A phenylalanine on a helix of the target, thiamine phosphate synthase from Aquirufa, was the landmark of this site: all three CDR loops of the starting nanobody touched it. Every structure and binding effect described here, however reasonable it looks, was computed rather than measured.

Target sequence: MRKEMLGGIYLILDITMDKVELLNKLNEIIQEEIAAVQIWDNFQLDDTKLELIQEIIQMCHQNGIPVLINNQWELLGLTQLDGVHWDKIPADIQKIQQACSQDILWGITSNNDLSVVQEAKKNGFDYISFCSMFPSSTANSCDLVRFDVVQAASEMTSIPIYLAGGIKPENLDLLNELPYTGIALVSGIMSSDQPREAIKKYQLNIKK

Starting nanobody: EVQLVESGGGLVQAGGSLRLSCVASGIIISLYAIAWYRQPPGNERDWVATIFRKSIAYADSVKGRFTVSRDNAKNTLYLQMNSLEPEDTATYYCWDQNNDIWGQGTLVTVSS

Predicted complex (target, then binder):
């Protein structure tokens, strides 16, 4: 059965982080209402990483939280991952989708080029994530997204919109002027010594 | 075609106040996210504050001391800076985030 992505916080995990630290923080975080977890593809796959991915999936699924993989769709065949988040829609996306269960969630990073929104509609994508909404010092290749592009996208489609990049508790209120379903976060939560408190700061300002 | 022109910078003693202006042409500033940034000498640009529609956000370092306001009739954004500290010394820029247009900047020097 296909898992639903609720609005709110979409957490992105760097699994190159120390395993014990990562799992302890994740265990605290999944006690909160989390829309989904995404495993960032900044790692090299080996048996240790595959076991870690399977542990993450088990923990999240016990709390009804879907887990997606960034780009590496082949892992769907080795794991119980719930979906794939693409940085770019591959040319053969329809063949990939036909080879996968109909329960798989499909997400895409968008930018200022609204043709990405039209491709997401055409290919039946489950959500669109805009990156980056604010300047960020993190190693992030996303260009800055114009706020009017997000507004235009919401008028083109009913596909859920997530906002990402440079989002902090102090600037989140600005985004509440825009139509979005949730926000995607990486370091703002997982770099904190108190990840539940970090999540609550964002939750206080999220659009209801 | 879109232009932002900052003014109001100068030399002020610590504890003092200044008001900066950013006059826009080629856009209607009430429709877009417009920000104040500052660049201390020899450093990167730091975010100060942003106004978008009815919402205003401030960096923690200036919250409570700096106030953003907008005069739609003059198409002008203001930054009221109170309780200035030497660490506030910087070139202040306004930025139209939507069109990615920067002004030329106005220098603020806070003397101890």
């Amino acid at each position: 059965m296909r898992k639903e992505m609720l609005g709110g916080i979409y957490l992105i995990l760097d699994i190159t982080m120390d395993k014990v630290e990562l799992l302890n923080k994740l265990n605290e975080i999944i006690q909160e209402e989390i829309a989904a977890v995404q495993i960032w593809d900044n790692f090299q796959l080996d048996d240790t990483k595959l076991e870690l991915i399977q542990e993450i999936i088990q923990m999240c699924h016990q709390n009804g939280i879907p887990v997606l993989i960034n780009n590496q769709w082949e892992l769907l065949g080795l794991t119980q991952l719930d979906g794939v988040h693409w940085d770019k829609i591959p040319a053969d996306i329809q063949k990939i989708q036909q080879a996968c269960s109909q329960d798989i969630l499909w997400g895409i990073t968008s930018n200022n080029d609204l043709s990405v929104v039209q491709e997401a509609k055409k290919n039946g994508f489950d959500y669109i994530s805009f990156c980056s909404m604010f300047p960020s010092s993190t190693a992030n290749s996303c260009d800055l997204v114009r706020f009017d592009v997000v507004q235009a996208a919401s008028e083109m489609t009913s596909i859920p919109i997530y906002l990402a990049g440079g989002i902090k508790p102090e600037n989140l209120d600005l985004l509440n002027e825009l139509p979005y379903t949730g926000i995607a976060l990486v370091s703002g939560i997982m770099s904190s010594d108190q990840p539940r408190e970090a999540i609550k700061k964002y939750q206080l300002n999220i659009k209801k | 075609e879109v232009q932002l022109v900052e003014s109001g910078g100068g030399l002020v003693q610590a504890g003092g106040s200044l008001r900066l202006s950013c006059v826009a042409s080629g856009i209607i500033i009430s429709l877009y996210a417009i920000a104040w940034y500052r660049q201390p000498p020899g450093n990167e640009r730091d975010w100060v504050a942003t106004i978008f529609r009815k919402s205003i956000a401030y960096a923690d370092s200036v919250k409570g001391r700096f106030t953003v306001s907008r005069d739609n009739a003059k198409n002008t954004l203001y930054l009221q800076m109170n309780s200035l500290e030497p660490e506030d010394t910087a070139t202040y820029y306004c930025w139209d985030q939507n069109n990615d247009i920067w002004g030329q900047g106005t220098l603020v020097t806070v003397s101890s």

Numbering runs sequentially along each chain and follows no antibody scheme. That phenylalanine, target Phe147, met binder Ala33, Phe52, Gln97 and Asn98. CDR2 lay along the target helix carrying Leu174 and Glu177, while CDR3 reached the target's loop residues Met133, Pro135, Leu144 and Arg146.

## Variant 1: I51V

I51V left predicted binding essentially unchanged. Binder Ile51, in CDR2, only grazed target Leu174, and valine did the same. The deleted methyl group probably contributed little to the interface. The starting design remained the incumbent.

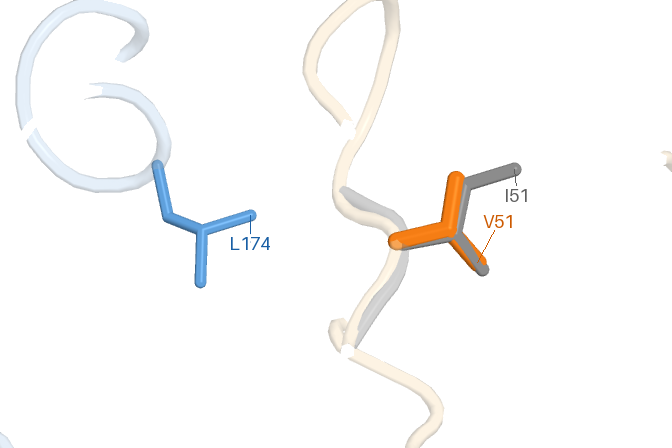
I51V beside target Leu174, with the old side chain in gray, the new one in orange and the target in blue. Here and below, any dashes link polar atoms that lie close in one sampled model; the text follows the consensus of the predictions, so the two can differ.

## Variant 2: T50V/K54R/A57Q

The predicted effect of T50V/K54R/A57Q was strongly negative. In CDR2, Thr50 and Ala57 had rested against target Leu174, while Lys54 brushed target Glu177. The variant could not be placed reliably on the target and was discarded. Glutamine may have been too long for the alanine's space, or the threonine hydroxyl may have mattered, but the mutations were not separated.

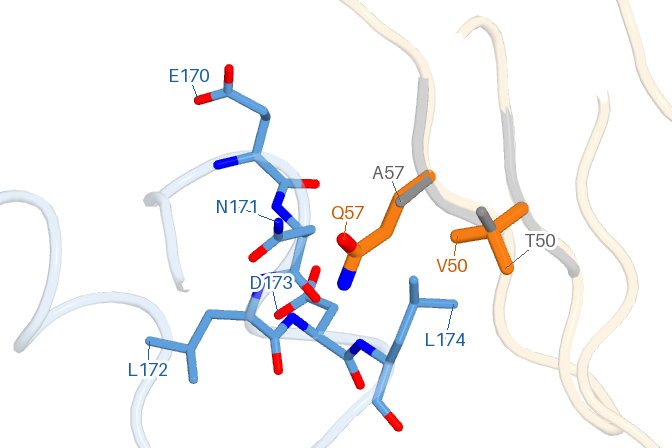
A57Q and T50V laid onto the incumbent's pose, beside target residues Glu170 to Leu174.

## Variant 3: K54Y/S55T

K54Y/S55T was predicted to strengthen binding, and the variant became the incumbent. Where binder Lys54 had hardly reached target Glu177, Tyr54 hydrogen-bonded to it through its own backbone. Binder Thr55 kept the serine's hydrogen bonds to Glu177 and its packing against target Leu174 and Glu177, and also reached target Asp173. Threonine retains a hydroxyl while adding a methyl group, which plausibly suited this helix surface, although either mutation could have supplied the gain.

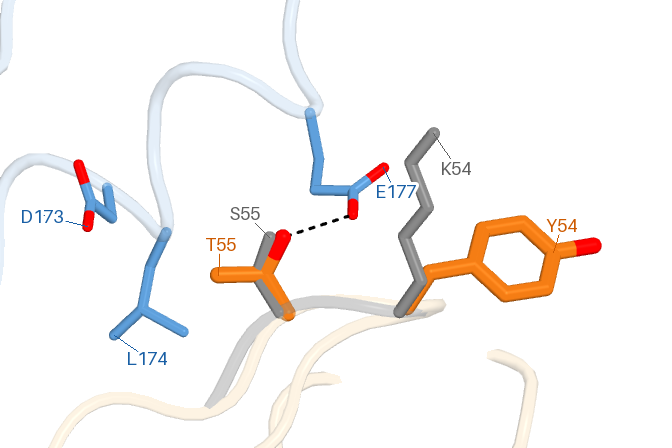
S55T and K54Y with target Asp173, Leu174 and Glu177.

## Variant 4: Y32F/N98Q

Y32F/N98Q had a negative predicted effect and was not kept. In CDR1, Tyr32 had skimmed target Asp148, whereas phenylalanine made no lasting contact. In CDR3, Gln98 lay against target Arg146 as the asparagine had, and added a hydrogen bond to the backbone of target Phe147. Elsewhere, however, the backbone of binder Thr55 lost its bond to target Glu177. A local gain may have come at the cost of how CDR2 was seated.

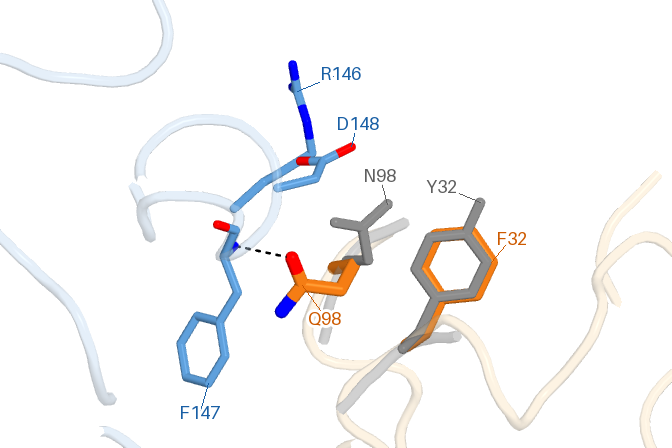
N98Q and Y32F near target Arg146, Phe147 and Asp148.

## Variant 5: F52T/A59R/Q97Y

F52T/A59R/Q97Y was predicted to weaken binding greatly. Binder Phe52 had nestled among target Phe147, Glu177 and Leu178, and binder Gln97 had hydrogen-bonded to the backbone of target Met133. Ala59, in CDR2, had no regular partner. No dependable complex emerged, so the incumbent stood. Threonine could hardly fill the space of an aromatic ring, and tyrosine lacks the glutamine amide, making both reasonable suspects.

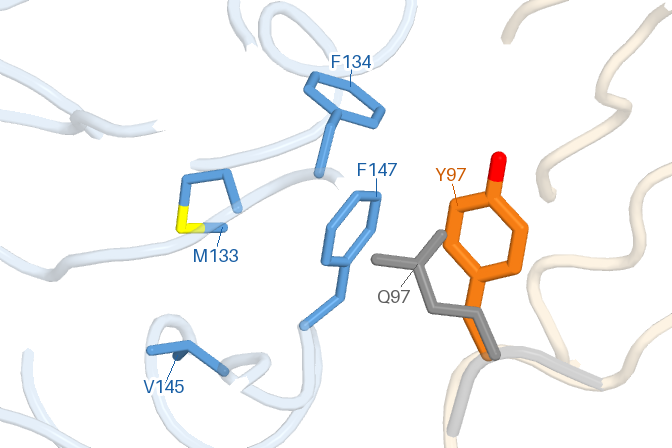
Q97Y overlaid on the incumbent's pose, with target Met133, Phe134, Val145 and Phe147.

## Variant 6: R53S/Q97R

For R53S/Q97R, the predicted effect was large and negative. Arg53, in CDR2, had leaned on target Glu177 and hydrogen-bonded to its backbone, while Gln97 tied CDR3 to the backbone of target Met133. Serine has much less reach than arginine, and arginine is longer than glutamine and charged, so both links may have been lost. The variant's placement was too uncertain to confirm this, and it was dropped.

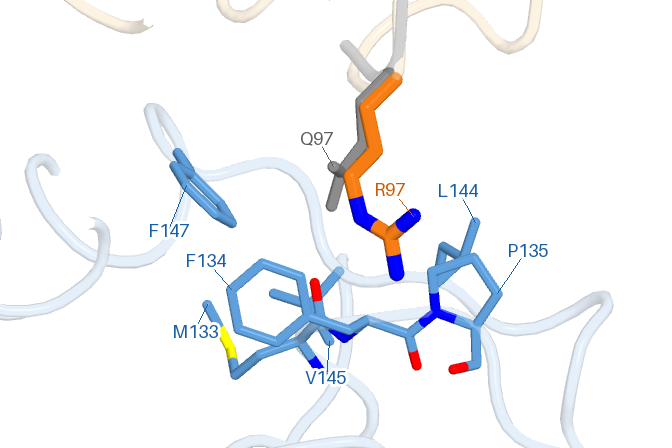
Q97R superimposed on the incumbent's pose, among target residues including Met133, Pro135, Leu144 and Phe147.

## Variant 7: A57F/N98K

A57F/N98K was predicted to weaken binding severely and was set aside. Binder Ala57 had contacted target Leu174, and binder Asn98 had contacted target Arg146, but the variant found no convincing position. A phenyl ring in place of a methyl group may have crowded the helix, and lysine would have brought a positive charge toward the arginine.

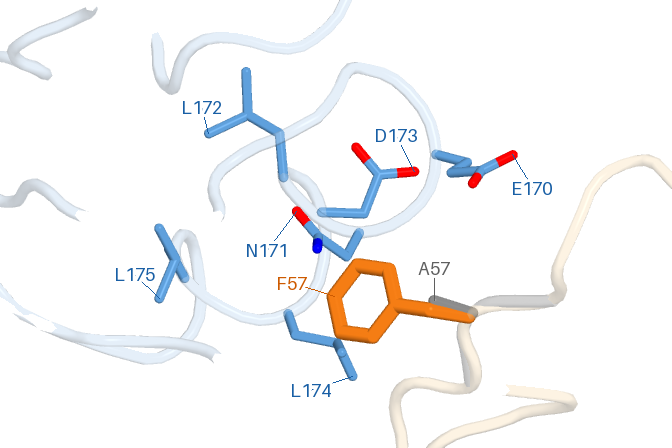
A57F placed in the incumbent's pose, alongside target residues Glu170 to Leu175.

## Variant 8: T50N/I51L/A59L

A strongly negative predicted effect followed from T50N/I51L/A59L, and the incumbent was retained. Of these CDR2 residues, Thr50 had sat against target Leu174, Ile51 had only brushed it, and Ala59 had made no consistent contact. The new contacts could not be assigned. The more polar asparagine may have been a poor neighbour for Leu174, though the new leucines could also have disturbed the binder's own packing.

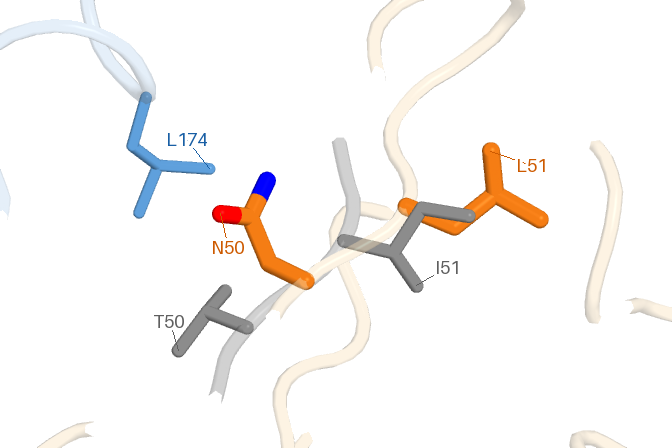
T50N and I51L next to target Leu174.

## Variant 9: A33P

The predicted effect of A33P was positive, making this variant the incumbent. In CDR1, proline rested on target Phe147 just as alanine had. In CDR3, the backbone of Asn98 gained a hydrogen bond to target Arg146, and Asn99 also bonded to that arginine. Proline offers an aromatic ring more nonpolar surface and restricts the backbone, so it may have both improved the local fit and helped position the neighbouring loop.

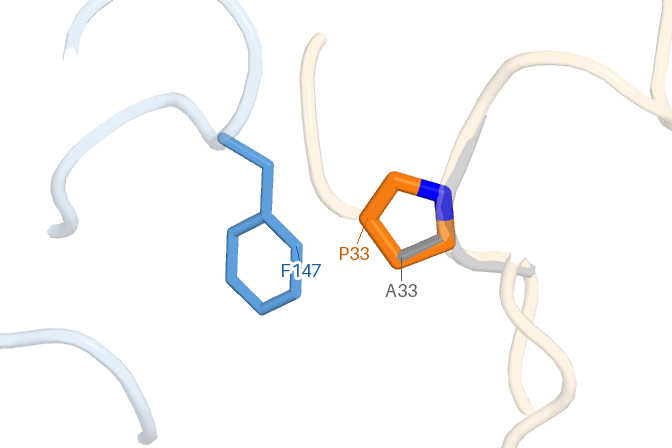
A33P beside target Phe147.

## Variant 10: T50V/T55L/N99A

T50V/T55L/N99A was predicted to weaken binding by a wide margin. Binder Thr50 had touched target Leu174, binder Thr55 had lain across target Asp173, Leu174 and Glu177, and binder Asn99 had bonded to target Arg146. No trustworthy binding arrangement remained, and the variant was rejected. Each mutation replaced a polar side chain with a hydrocarbon, which presumably cost both the Thr55 hydrogen bond to Glu177 and the Asn99 link.

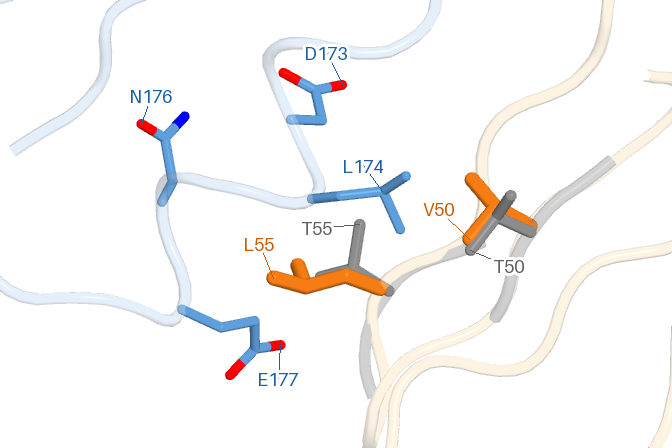
T55L and T50V laid onto the incumbent's pose, with target Asp173, Leu174, Asn176 and Glu177.

## Variant 11: I56T

The predicted effect of I56T was neutral, so the incumbent kept its isoleucine. Ile56, in CDR2, had made no sustained contact, and threonine only grazed target Leu174. Tolerance of a smaller, more polar residue suggested that this side chain was peripheral to the interface.

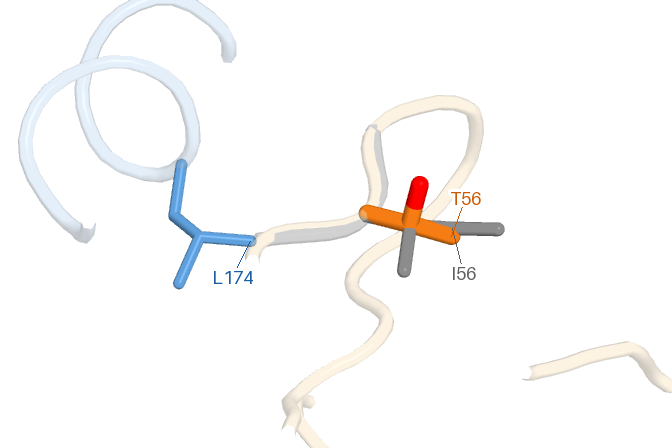
I56T near target Leu174.

## Variant 12: F52V/Y54K/N98H

F52V/Y54K/N98H had a sharply negative predicted effect and went no further. Binder Phe52 had filled the space by target Phe147, Glu177 and Leu178, and the backbone of binder Tyr54 had bonded to Glu177. Binder Asn98 by now had hydrogen bonds to target Arg146, Phe147 and Asp148. With no reliable model of the complex, lost aromatic packing and a histidine too bulky for that polar network were both possible explanations.

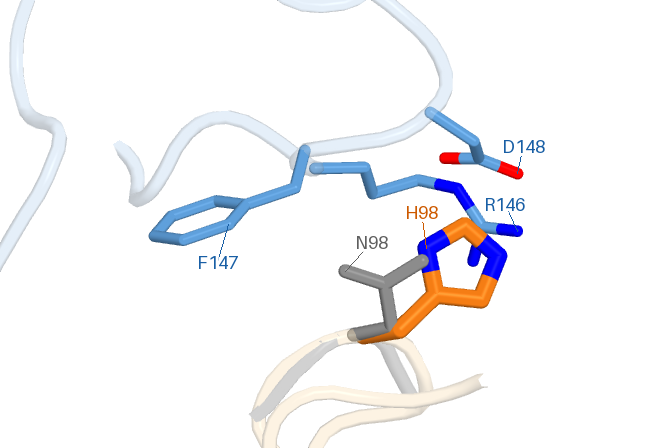
N98H overlaid on the incumbent's pose, with target Arg146, Phe147 and Asp148.

## Variant 13: P33Q

On its own, P33Q was predicted to weaken binding greatly. Binder Pro33 had sat against target Phe147, and with glutamine there the nanobody had no well-defined position. Since both alanine and proline had been accommodated, the spot seemed to call for a compact, nonpolar side chain, whereas glutamine is long and polar. Proline stayed.

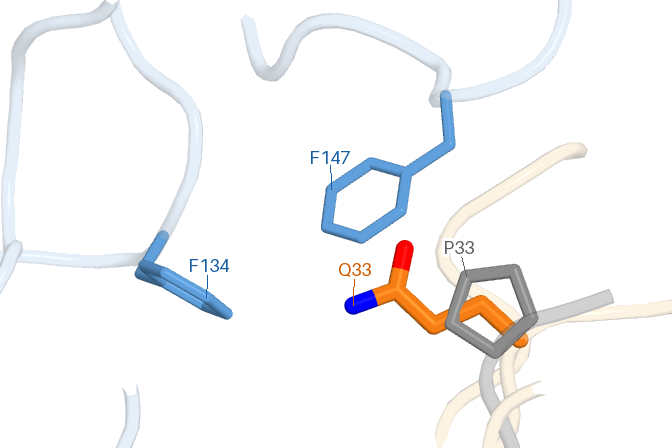
P33Q with target Phe134 and Phe147.

## Variant 14: T50N/F52Y/Y54M

With T50N/F52Y/Y54M, the predicted effect was strongly negative, and the incumbent held. In CDR2, Thr50 had met target Leu174, Phe52 had met target Phe147, Glu177 and Leu178, and Tyr54 had made its backbone bond to Glu177. The variant could not be positioned with confidence. Tyr52 kept the ring but may have pushed a hydroxyl into largely nonpolar surroundings. T50N had also appeared in the unfavorable variant 8, however, so the cause remained open.

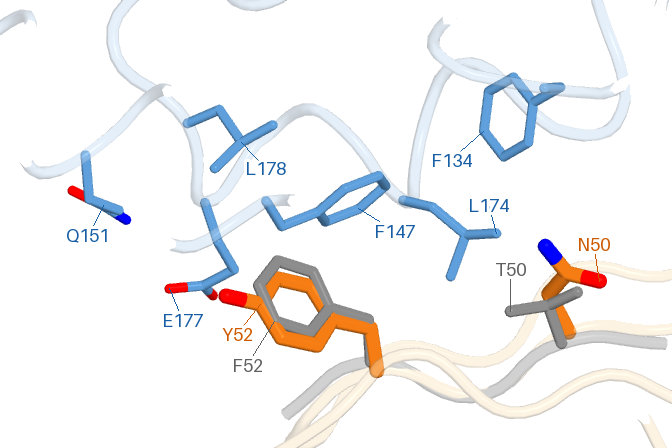
F52Y and T50N among target residues including Phe147, Leu174, Glu177 and Leu178.

## Variant 15: F52V

F52V alone was predicted to weaken binding substantially and was discarded. Binder Val52 still touched target Phe147 and now met target Leu174, but it lacked the phenylalanine's contacts with target Glu177 and Leu178. Binder Thr55 also lost packing and a hydrogen bond to Glu177. The large ring therefore appeared to bridge the target helices and help seat the rest of CDR2. This mutation could have accounted for much of the loss in variant 12.

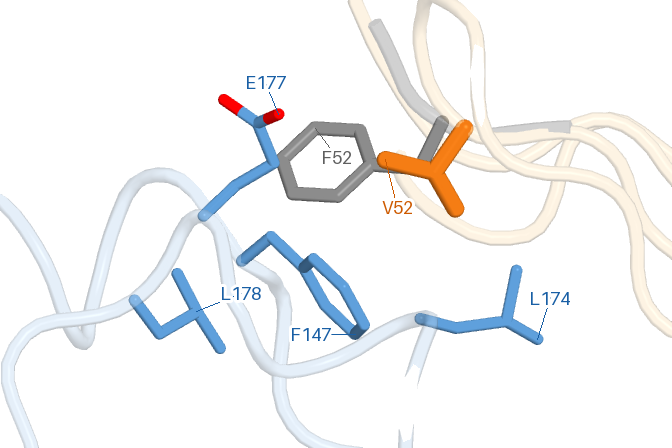
F52V with target Phe147, Leu174, Glu177 and Leu178.

## Variant 16: P33V/F52L

The pair P33V/F52L had a large negative predicted effect, and neither mutation was kept. Binder Pro33 and Phe52 had shared target Phe147, with Phe52 extending to target Glu177 and Leu178. No credible placement was found for the variant. Both replacements were hydrophobic, which suggested that shape mattered here as well as nonpolar character.

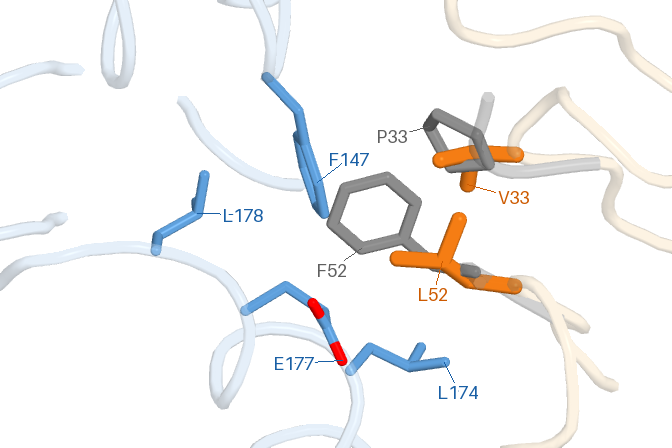
F52L and P33V beside target Phe147, Leu174, Glu177 and Leu178.

## Variant 17: I56T/N98D/D100N

I56T/N98D/D100N was predicted to strengthen binding, and all three mutations entered the incumbent. Binder Asp98 kept the asparagine's contacts with target Arg146 and its hydrogen bond to the backbone of target Phe147. It also packed against Phe147, and its bond to target Asp148 now went to the backbone. Binder Thr56 grazed target Leu174, position 100 made no steady contact before or after, and binder Arg53 gained a hydrogen bond to target Gln151.

A carboxylate is a good acceptor for backbone NH groups near the start of a helix, which may have outweighed repulsion from nearby Asp148. D100N may also have helped by offsetting the charge added to CDR3. I56T had been neutral alone, pointing toward the CDR3 pair, but neither of those mutations was isolated.

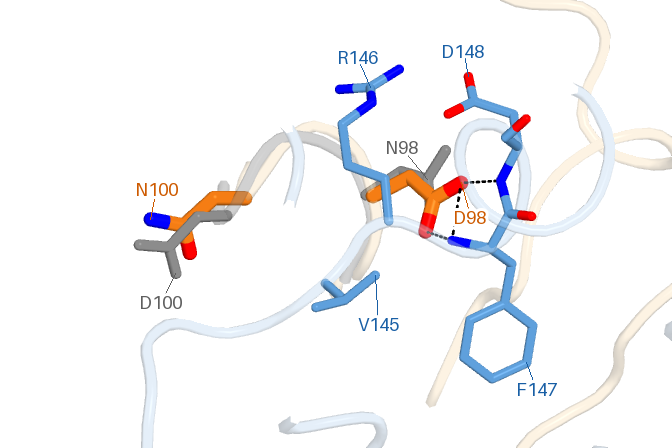
N98D and D100N with target Val145, Arg146, Phe147 and Asp148.

## Variant 18: R53G/T55S/A57S

The predicted effect of R53G/T55S/A57S was heavily negative, leaving the incumbent in place. Binder Arg53 had linked target Gln151 and Glu177, binder Thr55 had spanned target Asp173, Leu174 and Glu177, and binder Ala57 had touched Leu174. The variant had no clear bound position. Glycine removed the arginine side chain and may have loosened CDR2, while the serines offered Leu174 a more polar surface.

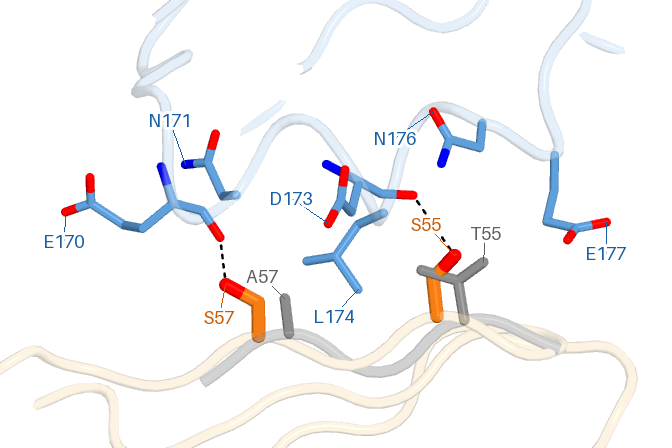
T55S and A57S superimposed on the incumbent's pose, with target residues including Asp173, Leu174 and Glu177.

## The resulting design

Variant 17 was the best overall, carrying A33P/K54Y/S55T/I56T/N98D/D100N. Its predicted binding was far better than that of the start, with moderate confidence in the modelled interface.

Final nanobody: EVQLVESGGGLVQAGGSLRLSCVASGIIISLYPIAWYRQPPGNERDWVATIFRYTTAYADSVKGRFTVSRDNAKNTLYLQMNSLEPEDTATYYCWDQDNNIWGQGTLVTVSS

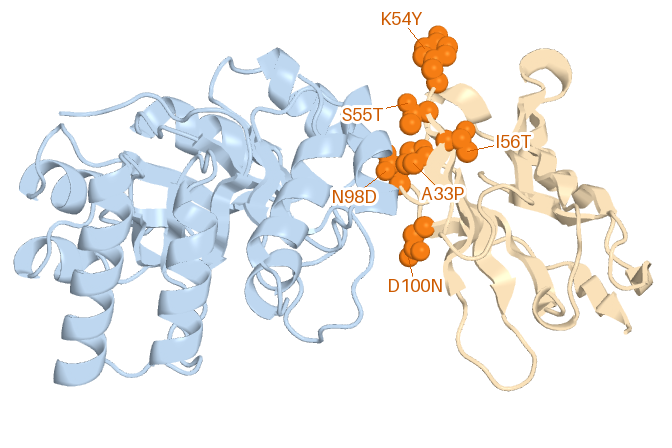
The whole final complex, with the target in pale blue, the binder in pale orange and the side chains that differ from the start as orange spheres.

## What this target wants from a binder

The predictions favored a closely fitted nonpolar core around target Phe147, Leu174 and Leu178. On the binder, that meant phenylalanine at 52 and a compact residue at 33, where proline did best. Single mutations supported both preferences. Binder Thr50 and Ala57 covered Leu174, and every variant that changed them fared much worse, though always with other mutations present. Binder Trp47 and Trp95 also packed against the target but were never varied.

Around that core, the favored designs supplied hydrogen bonds. Binder Arg53, the backbone at 54 and a small hydroxyl-bearing residue at 55 engaged target Glu177. In CDR3, Gln97 bonded to the backbone of target Met133, a short acceptor at 98 met the backbone of target Phe147 and Asp148, and Asn99 bonded to target Arg146. Binder positions 51 and 56 tolerated the modest changes tried alone.

The predictions argued most directly against shrinking binder Phe52 or placing a long polar side chain at 33. With less certainty, since the mutations came in groups, they also disfavored bulk at 57, 97 or 98, shortening Arg53, and stripping the polar groups from 55 and 99.